The target is a SUF system NifU family Fe-S cluster assembly protein from Candidatus Woesearchaeota.

Target sequence: MEEIYKENIIDHYKNPRNKREMTSADVVSKEHNPLCGDEVTMYFKVDNGTITEVSFTGEGCAISQAAVSLLTDLIKGKKIEEIKKLPAETVLELLGIQISHTRIRCALLGLKTIHNGFRDR

Starting nanobody, numbered sequentially: QVQLQESGGGLVQPGGSLRLSCAASGDISKISAMGWYRQAPGHQRELVAVKGRYRPPSYTESVKGRFTISRDNARKMVYLQMNSLKPEDTAVYYCNAVLFLYNERYSEKIDYWGQGTQVTVSS

Predicted starting complex, target first:
């Protein structure tokens, strides 16, 4: 049942999309999960309220890295107004598997990084 | 609560086509993904195809290029177009709907299932 989703998570972990530093980013946001040591830095270029480029760097478990990779594909080209309102359920849907509450902070690290980066915008 | 009703199953010759339909009713505004599973006698239920809100459809390898899942959000329907059918596709096909719920204390994936519709491919 969940094998397709699990394989997609492994693919995004082993072959992450948009994983690179960005030297000319308009917004840089960094978060970490102190419980497991996962860390994510996200980089954004913004034009007229729209995210034109997004990338990330960092280290973490397969869940956190795959979630960020999936999020960067989702939010590229989106309005800042839209991504500020993304609920946690969006990430759970992208991952597609049951995530225990003890793992939820790993899964949501990327979303937290996005929200923190645009809190004042 | 979500209720799912499949239709469109039947008997078909190898190489033939069928279109399965699934109507969703009830508390459907929060459905995140819909899909099709199948179960042959003596086998575990396996995923066939799934379509969520944000990603392109995914298919199990044995049906890629032959089956197409689609959703009609206005009619609250999901379809499975099954082409180039093989005897190995013989199974009961089940519609599935998935909700993801999150709050401060837990996260939960909830699956809803239809009754199933029989597909038989034989000469």
């Amino acid at each position: 049942m969940e094998e397709i989703y699990k394989e997609n998570i492994i693919d995004h972990y082993k072959n992450p999309r948009n994983k690179r530093e960005m030297t000319s980013a308009d917004v840089v946001s960094k978060e970490h999960n102190p419980l497991c040591g996962d860390e994510v830095t996200m980089y954004f270029k913004v034009d007229n309220g729209t995210i034109t480029e997004v990338s990330f760097t960092g280290e973490g478990c397969a869940i956190s890295q795959a979630a960020v990779s999936l999020l960067t594909d989702l939010i590229k080209g989106k309005k800042i107004e839209e991504i500020k309102k993304l609920p946690a359920e969006t990430v759970l849907e992208l991952l597609g598997i049951q995530i225990s509450h003890t793992r939820i902070r790993c899964a949501l690290l990327g979303l937290k990084t996005i929200h923190n980066g645009f809190r004042d915008r | 609560q979500v209720q799912l009703q499949e239709s469109g199953g039947g008997l078909v010759q190898p190489g033939g086509s069928l279109r399965l339909s699934c109507a969703a009713s009830g508390d459907i505004s929060k459905i995140s993904a819909m899909g099709w599973y199948r179960q042959a006698p003596g086998h575990q239920r396996e995923l066939v195809a799934v379509k969520g809100r944000y990603r392109p459809p995914s298919y199990t390898e044995s049906v890629k290029g032959r089956f197409t899942i689609s959703r009609d959000n206005a009619r609250k329907m999901v379809y499975l177009q099954m082409n180039s059918l093989k005897p190995e596709d013989t199974a009961v096909y089940y519609c599935n709907a998935v909700l993801f719920l999150y709050n401060e204390r837990y996260s939960e994936k909830i699956d809803y299932w239809g009754q199933g519709t029989q597909v038989t491919v034989s000469s």

All structures and binding effects here are computed, not measured.

Problem: What do S32H in the binder's CDR1 and R53K in its CDR2 do to the starting design?

Solution: Predicted binding is about the same, so the start remains the running best. Histidine keeps serine's contact with target E93 and also reaches E89, while lysine trades arginine's salt bridge to E93 for a backbone hydrogen bond. Gain and loss may cancel.

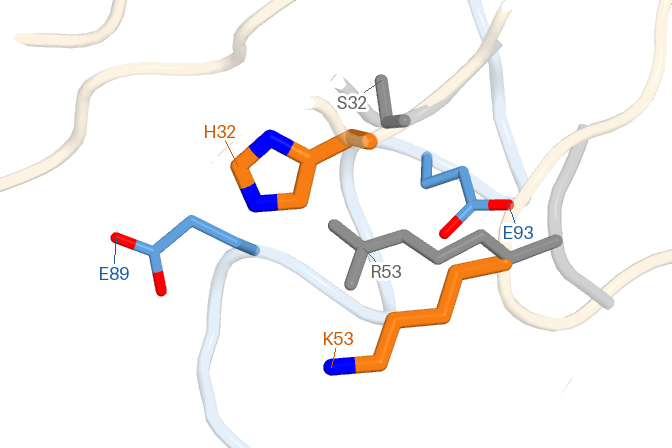
S32H and R53K near target E89 and E93, with old side chains gray, new ones orange and target residues blue. These views use one predicted model apiece and draw its polar contacts as dashes; the text follows the consensus of the predictions, so the two can differ.

Problem: How does S107G in CDR3 fare?

Solution: The variant is predicted to bind more tightly and becomes the running best. Serine made hydrogen bonds with target Q98 and I99; glycine bonds to I99 backbone to backbone, and neighboring binder Y106 settles against target S100. Shedding the side chain probably lets the two main chains fit together better.

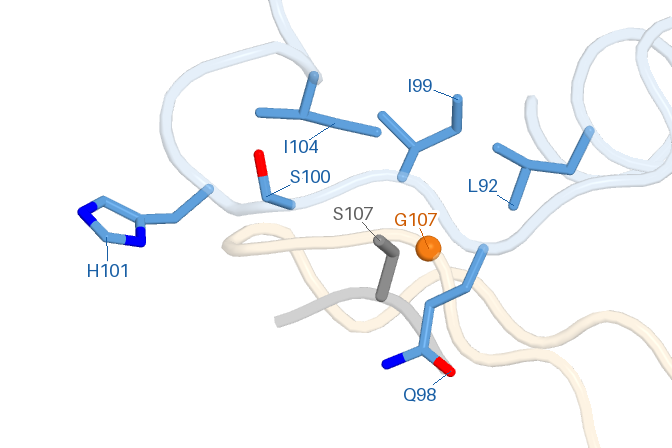
S107G beside target Q98, I99 and S100.

Problem: What follows from the CDR3 swaps L101M and R105K?

Solution: Computed binding hardly moves, and neither is kept. Old and new side chains alike only graze the target, at E89 and L92 for the first swap and at S100, H101 and I104 for the second. Both also preserve their chemical character.

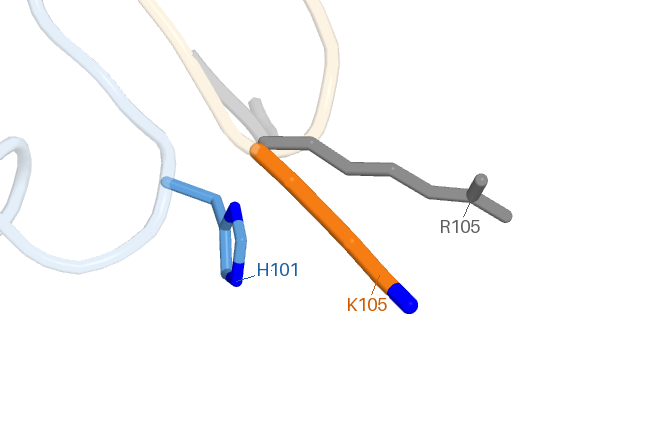
R105K near target H101.

Problem: CDR3 next receives F100V. What happens?

Solution: This design is predicted to bind more weakly, so phenylalanine stays. Valine still meets target L92 and E93 but falls short of G96. Its short, branched shape may fit this surface less well than a flat ring.

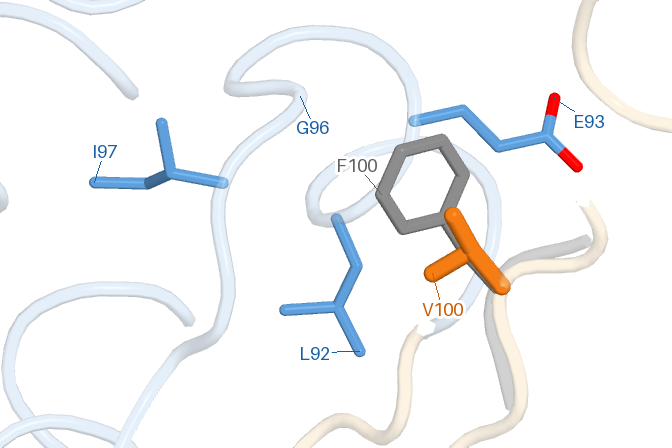
F100V with target L92, E93, G96 and I97.

Problem: What comes of pairing S32E in CDR1 with Y102R in CDR3?

Solution: The pair is predicted to bind far more weakly and is dropped. No reliable bound arrangement emerges, so the new contacts are unknown. Serine hydrogen-bonded to target E93, which glutamate could repel. Tyrosine lay against target A88, E89, I104 and L108, a largely nonpolar patch that may not suit arginine. Either swap could be responsible.

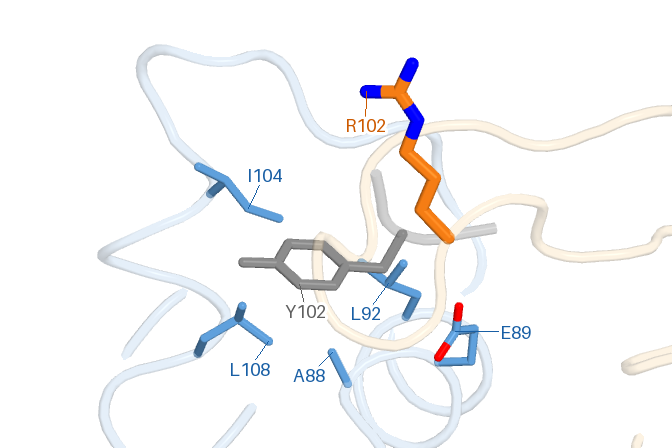
Y102R, overlaid on the earlier design's pose, near target A88, E89, I104 and L108.

Problem: How does Y54P in CDR2 compare with the running best?

Solution: It is predicted to bind more weakly and is set aside. Tyrosine spanned target L74, T90, E93 and L94, whereas proline reaches only the last two. Lost coverage is a likely cause, though proline also constrains the backbone.

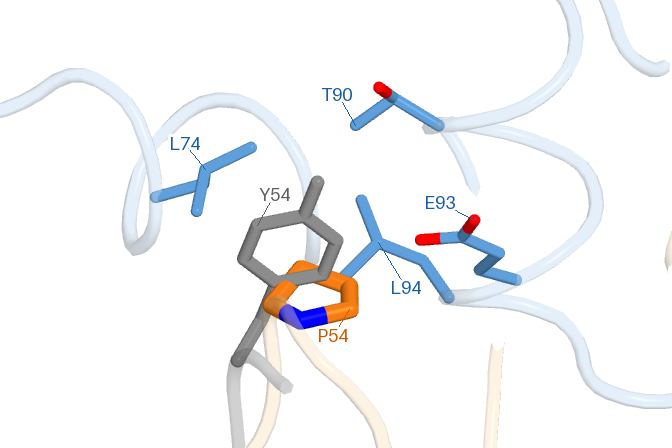
Y54P facing target L74, T90, E93 and L94.

Problem: What is the effect of F100N with R105E, both in CDR3?

Solution: Predicted binding holds roughly level, leaving the running best in place. Asparagine keeps target L92 and E93 and loses G96, as valine did, so that loss alone does not decide the outcome. Glutamate, like arginine, only skims the area around target H101. The contacts do not explain why this pair is tolerated.

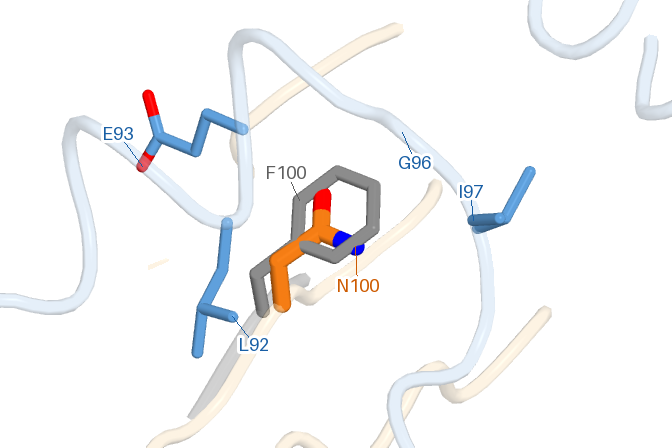
F100N near target L92, E93 and G96.

Problem: Suppose CDR3 takes F100M and Y106N instead. What then?

Solution: The variant is expected to bind about as tightly, and is not adopted. Methionine, long and nonpolar, covers target L92, E93 and G96 as phenylalanine did. Asparagine takes over tyrosine's contact with target S100.

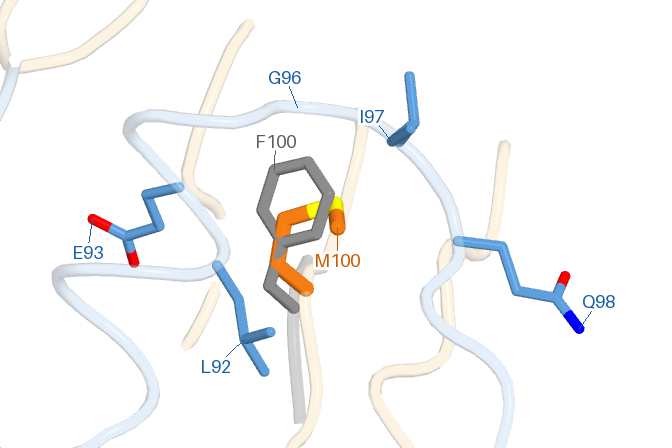
F100M alongside target L92, E93 and G96.

Problem: This step combines Y54F in CDR2 and L101Y in CDR3. What results?

Solution: There is little change in modelled binding, and the running best stands. Phenylalanine retains target L74, T90, E93 and L94, suggesting that the ring matters more than its hydroxyl. Binder position 101 still just brushes target E89 and L92.

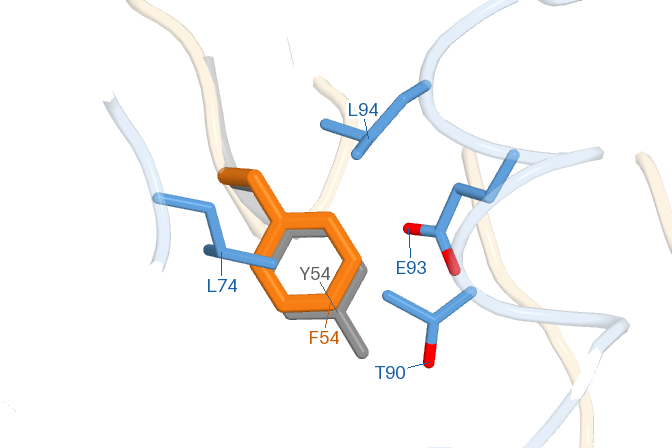
Y54F with target L74, T90, E93 and L94.

Problem: How do G52S and R55L in CDR2 turn out?

Solution: With both, the binder is predicted to bind more tightly, and they are carried forward. Serine lightly touches target Y5, where glycine grazed E93. Leucine gives up arginine's hydrogen bond to target N8 and sits loosely by N8, L70 and L94. A nonpolar side chain may suit those target leucines, but neither swap is tested alone.

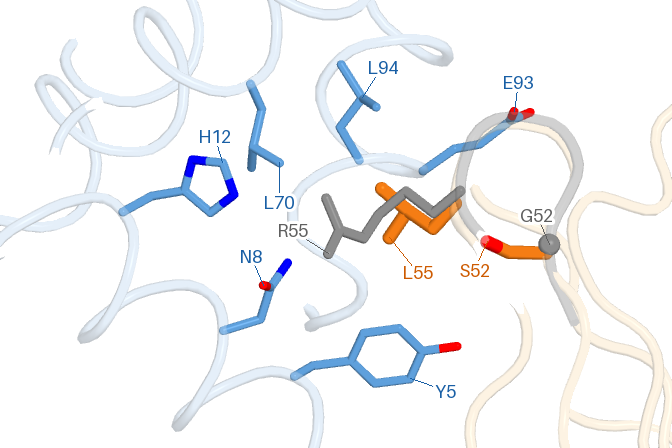
R55L and G52S among target Y5, N8, L70, E93 and L94.

Problem: What happens when R53K in CDR2 is joined by S32T in CDR1?

Solution: The design is predicted to bind more weakly, and both are discarded. Threonine rests on target E93 as serine did, but lysine loses the salt bridge and finds no lasting contact. That may be the cost, since lysine still bonded to E93 when tolerated alongside S32H, though threonine could contribute.

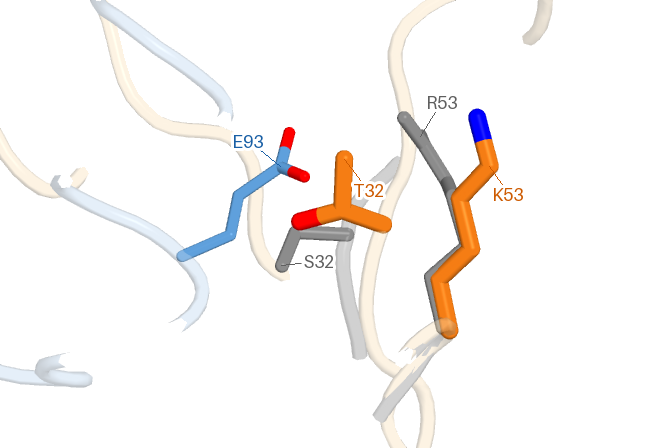
S32T and R53K beside target E93.

Problem: What does G107R do in CDR3?

Solution: It yields a design predicted to bind far more weakly, so glycine remains. Arginine lies against target H101 and I104, but the main-chain bond to target I99 disappears, as does binder Y106's contact with target S100. Since even serine fared worse than glycine, there is probably little room for a side chain here.

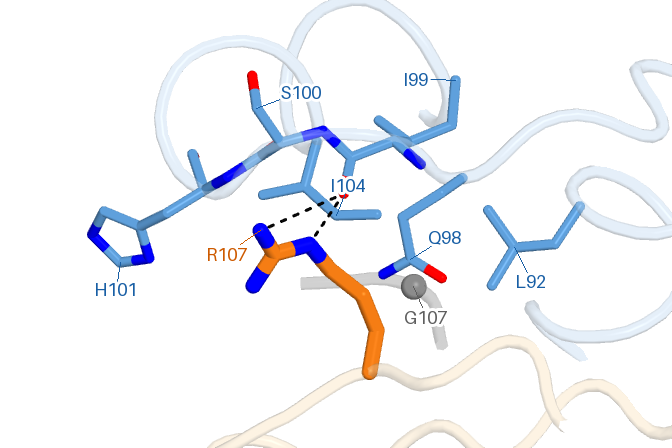
G107R near target I99, S100, H101 and I104.

Problem: How does the binder respond to S32I in CDR1 plus G107I in CDR3?

Solution: It is predicted to bind much more weakly, and neither swap survives. Serine touched target E93 and glycine bonded to target I99, but the variant cannot be placed with confidence. Crowding at binder position 107 would fit the earlier steps, although S32I may share the blame.

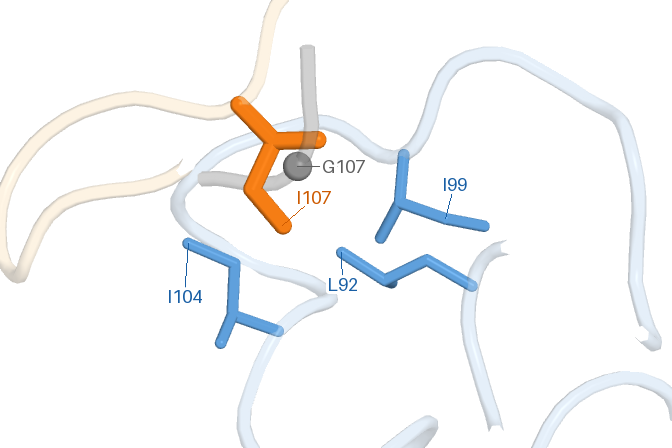
G107I with target L92, I99 and I104.

Problem: What is the outcome of A33S in CDR1 with R105G in CDR3?

Solution: The pair is predicted to bind more tightly and enters the running best. Serine, like alanine, only grazes target Y5. Glycine forms a backbone hydrogen bond to target H101, which arginine merely brushed. Binder G107 and K109 gain backbone bonds to target Q98, while G107 loses its bond to I99. A more flexible loop may be resettling, but the credit cannot be divided.

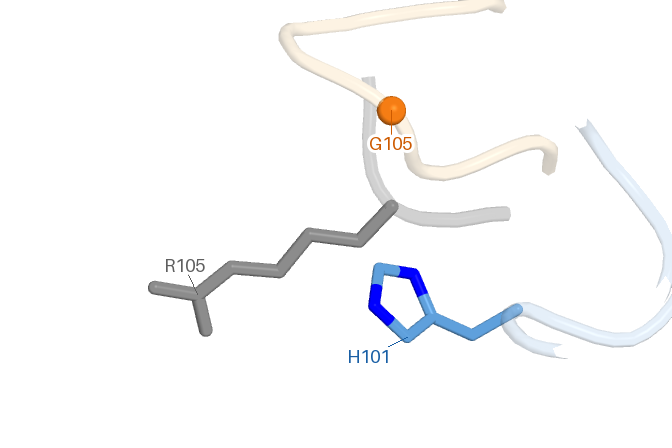
R105G beside target H101.

Problem: Where do P57I in CDR2 and L99I in CDR3 leave the design?

Solution: It is predicted to bind more tightly, and both swaps are kept. Neither position has a stable target contact before or after, so any effect is presumably indirect. Binder F100 gains target I97, and binder G107 and K109 bond to the backbones of target I99 and G96, respectively. Some contacts with target M1, I4 and H101 are lost, leaving no clear explanation.

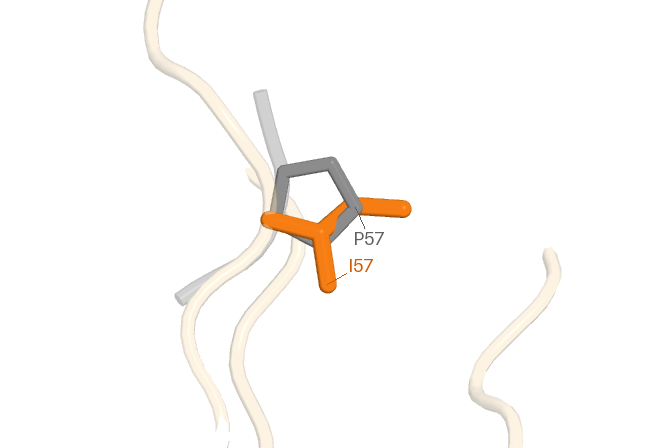
P57I, with no target residue near enough to draw.

Problem: What do Y106L and K109Q in CDR3 bring?

Solution: This variant is predicted to bind more weakly and is not retained. Leucine keeps target H101 but loses tyrosine's contact with S100. Glutamine hydrogen-bonds to target Q98 in place of lysine's bond to G96, and binder G107 shifts from target I99 to Q98. The missing ring or the missing positive charge could matter.

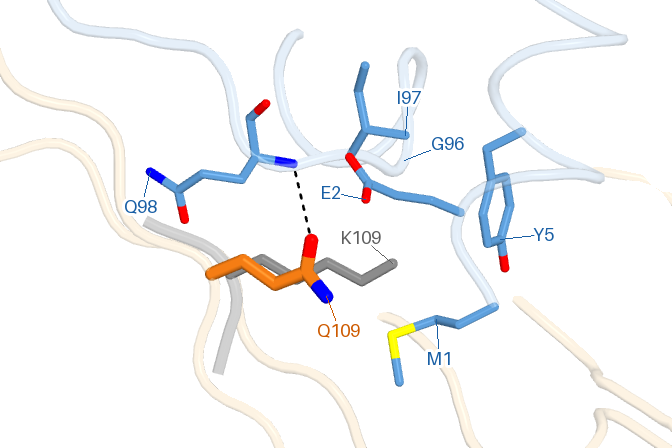
K109Q near target E2, G96 and Q98.

Problem: How do the adjacent CDR3 swaps F100Q and L101W perform?

Solution: The resulting binder is predicted to bind far more weakly, so both are rejected. Glutamine holds target L92 and E93 but loses G96 and I97, while tryptophan, like leucine, scarcely meets target E89 and L92. Lost packing and added bulk may combine, but given the tolerated asparagine at binder position 100, the contacts do not explain so large a drop.

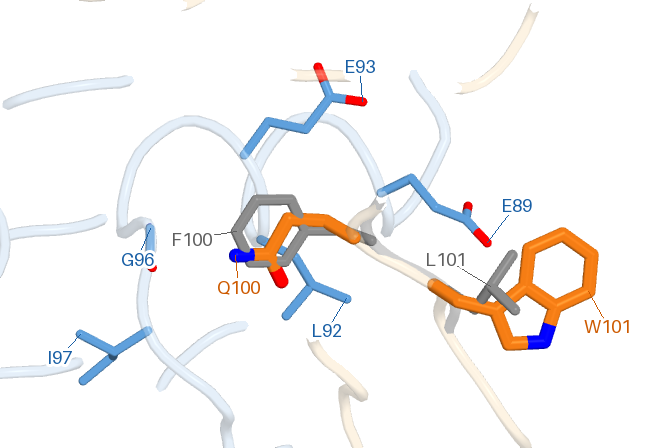
F100Q and L101W with target E89, L92, E93, G96 and I97.

Problem: What happens with L101R and G105F in CDR3?

Solution: Predicted binding stays about even, and the running best is unchanged. Both positions remain on the fringe, the first by target E89 and L92, the second by target S100, H101 and I104. Binder Y106 loses target H101 without evident net cost. Glycine thus seems dispensable at binder position 105.

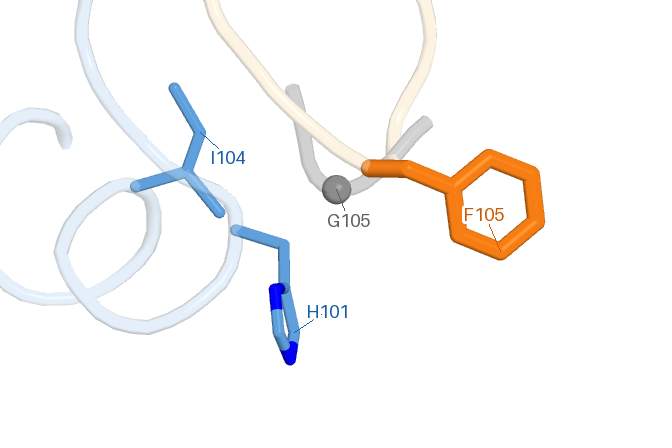
G105F near target H101 and I104.

The best design overall carries A33S, G52S, R55L, P57I, L99I, R105G and S107G. It is predicted to bind far more tightly than the start, with a confidently modelled interface.

Final sequence: QVQLQESGGGLVQPGGSLRLSCAASGDISKISSMGWYRQAPGHQRELVAVKSRYLPISYTESVKGRFTISRDNARKMVYLQMNSLKPEDTAVYYCNAVIFLYNEGYGEKIDYWGQGTQVTVSS

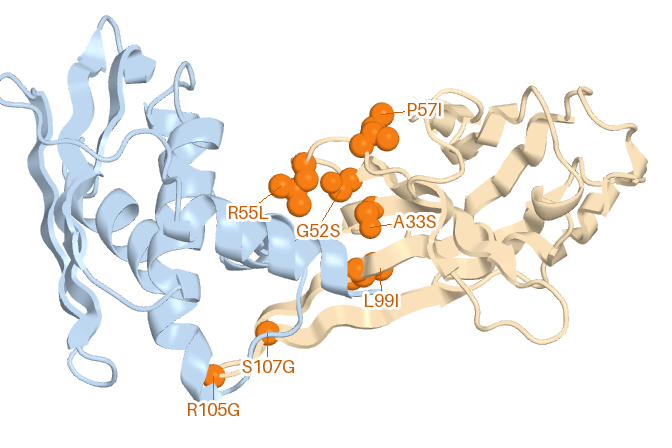
The final complex, with the target pale blue, the binder pale orange and side chains that differ from the start as orange spheres.

The predictions favor a binder that lays broad side chains on the target's helices. Binder position 54 suits an aromatic ring over target L74, T90, E93 and L94. Binder F100 covers target L92, E93, G96 and I97, with methionine and asparagine tolerated in paired swaps. Binder Y102 covers target A88, E89, I104 and L108, though its importance is never isolated. On the polar side, the favored design keeps a small S32 and a salt-bridging R53 at target E93, and K109 by target G96 and Q98.

Along the target's loop, the predictions favor glycine at binder position 107 for backbone contact with target I99, with binder Y106 resting on target S100 and H101. Binder L55, which ends up against target Y5, is supported only as part of a pair, as are the other paired swaps that were kept. Binder positions 101 and 105 accept varied chemistry. The changes to avoid in the binder are bulk at 107, proline at 54 and valine at 100, along with the combinations S32E with Y102R, S32T with R53K, Y106L with K109Q, and F100Q with L101W.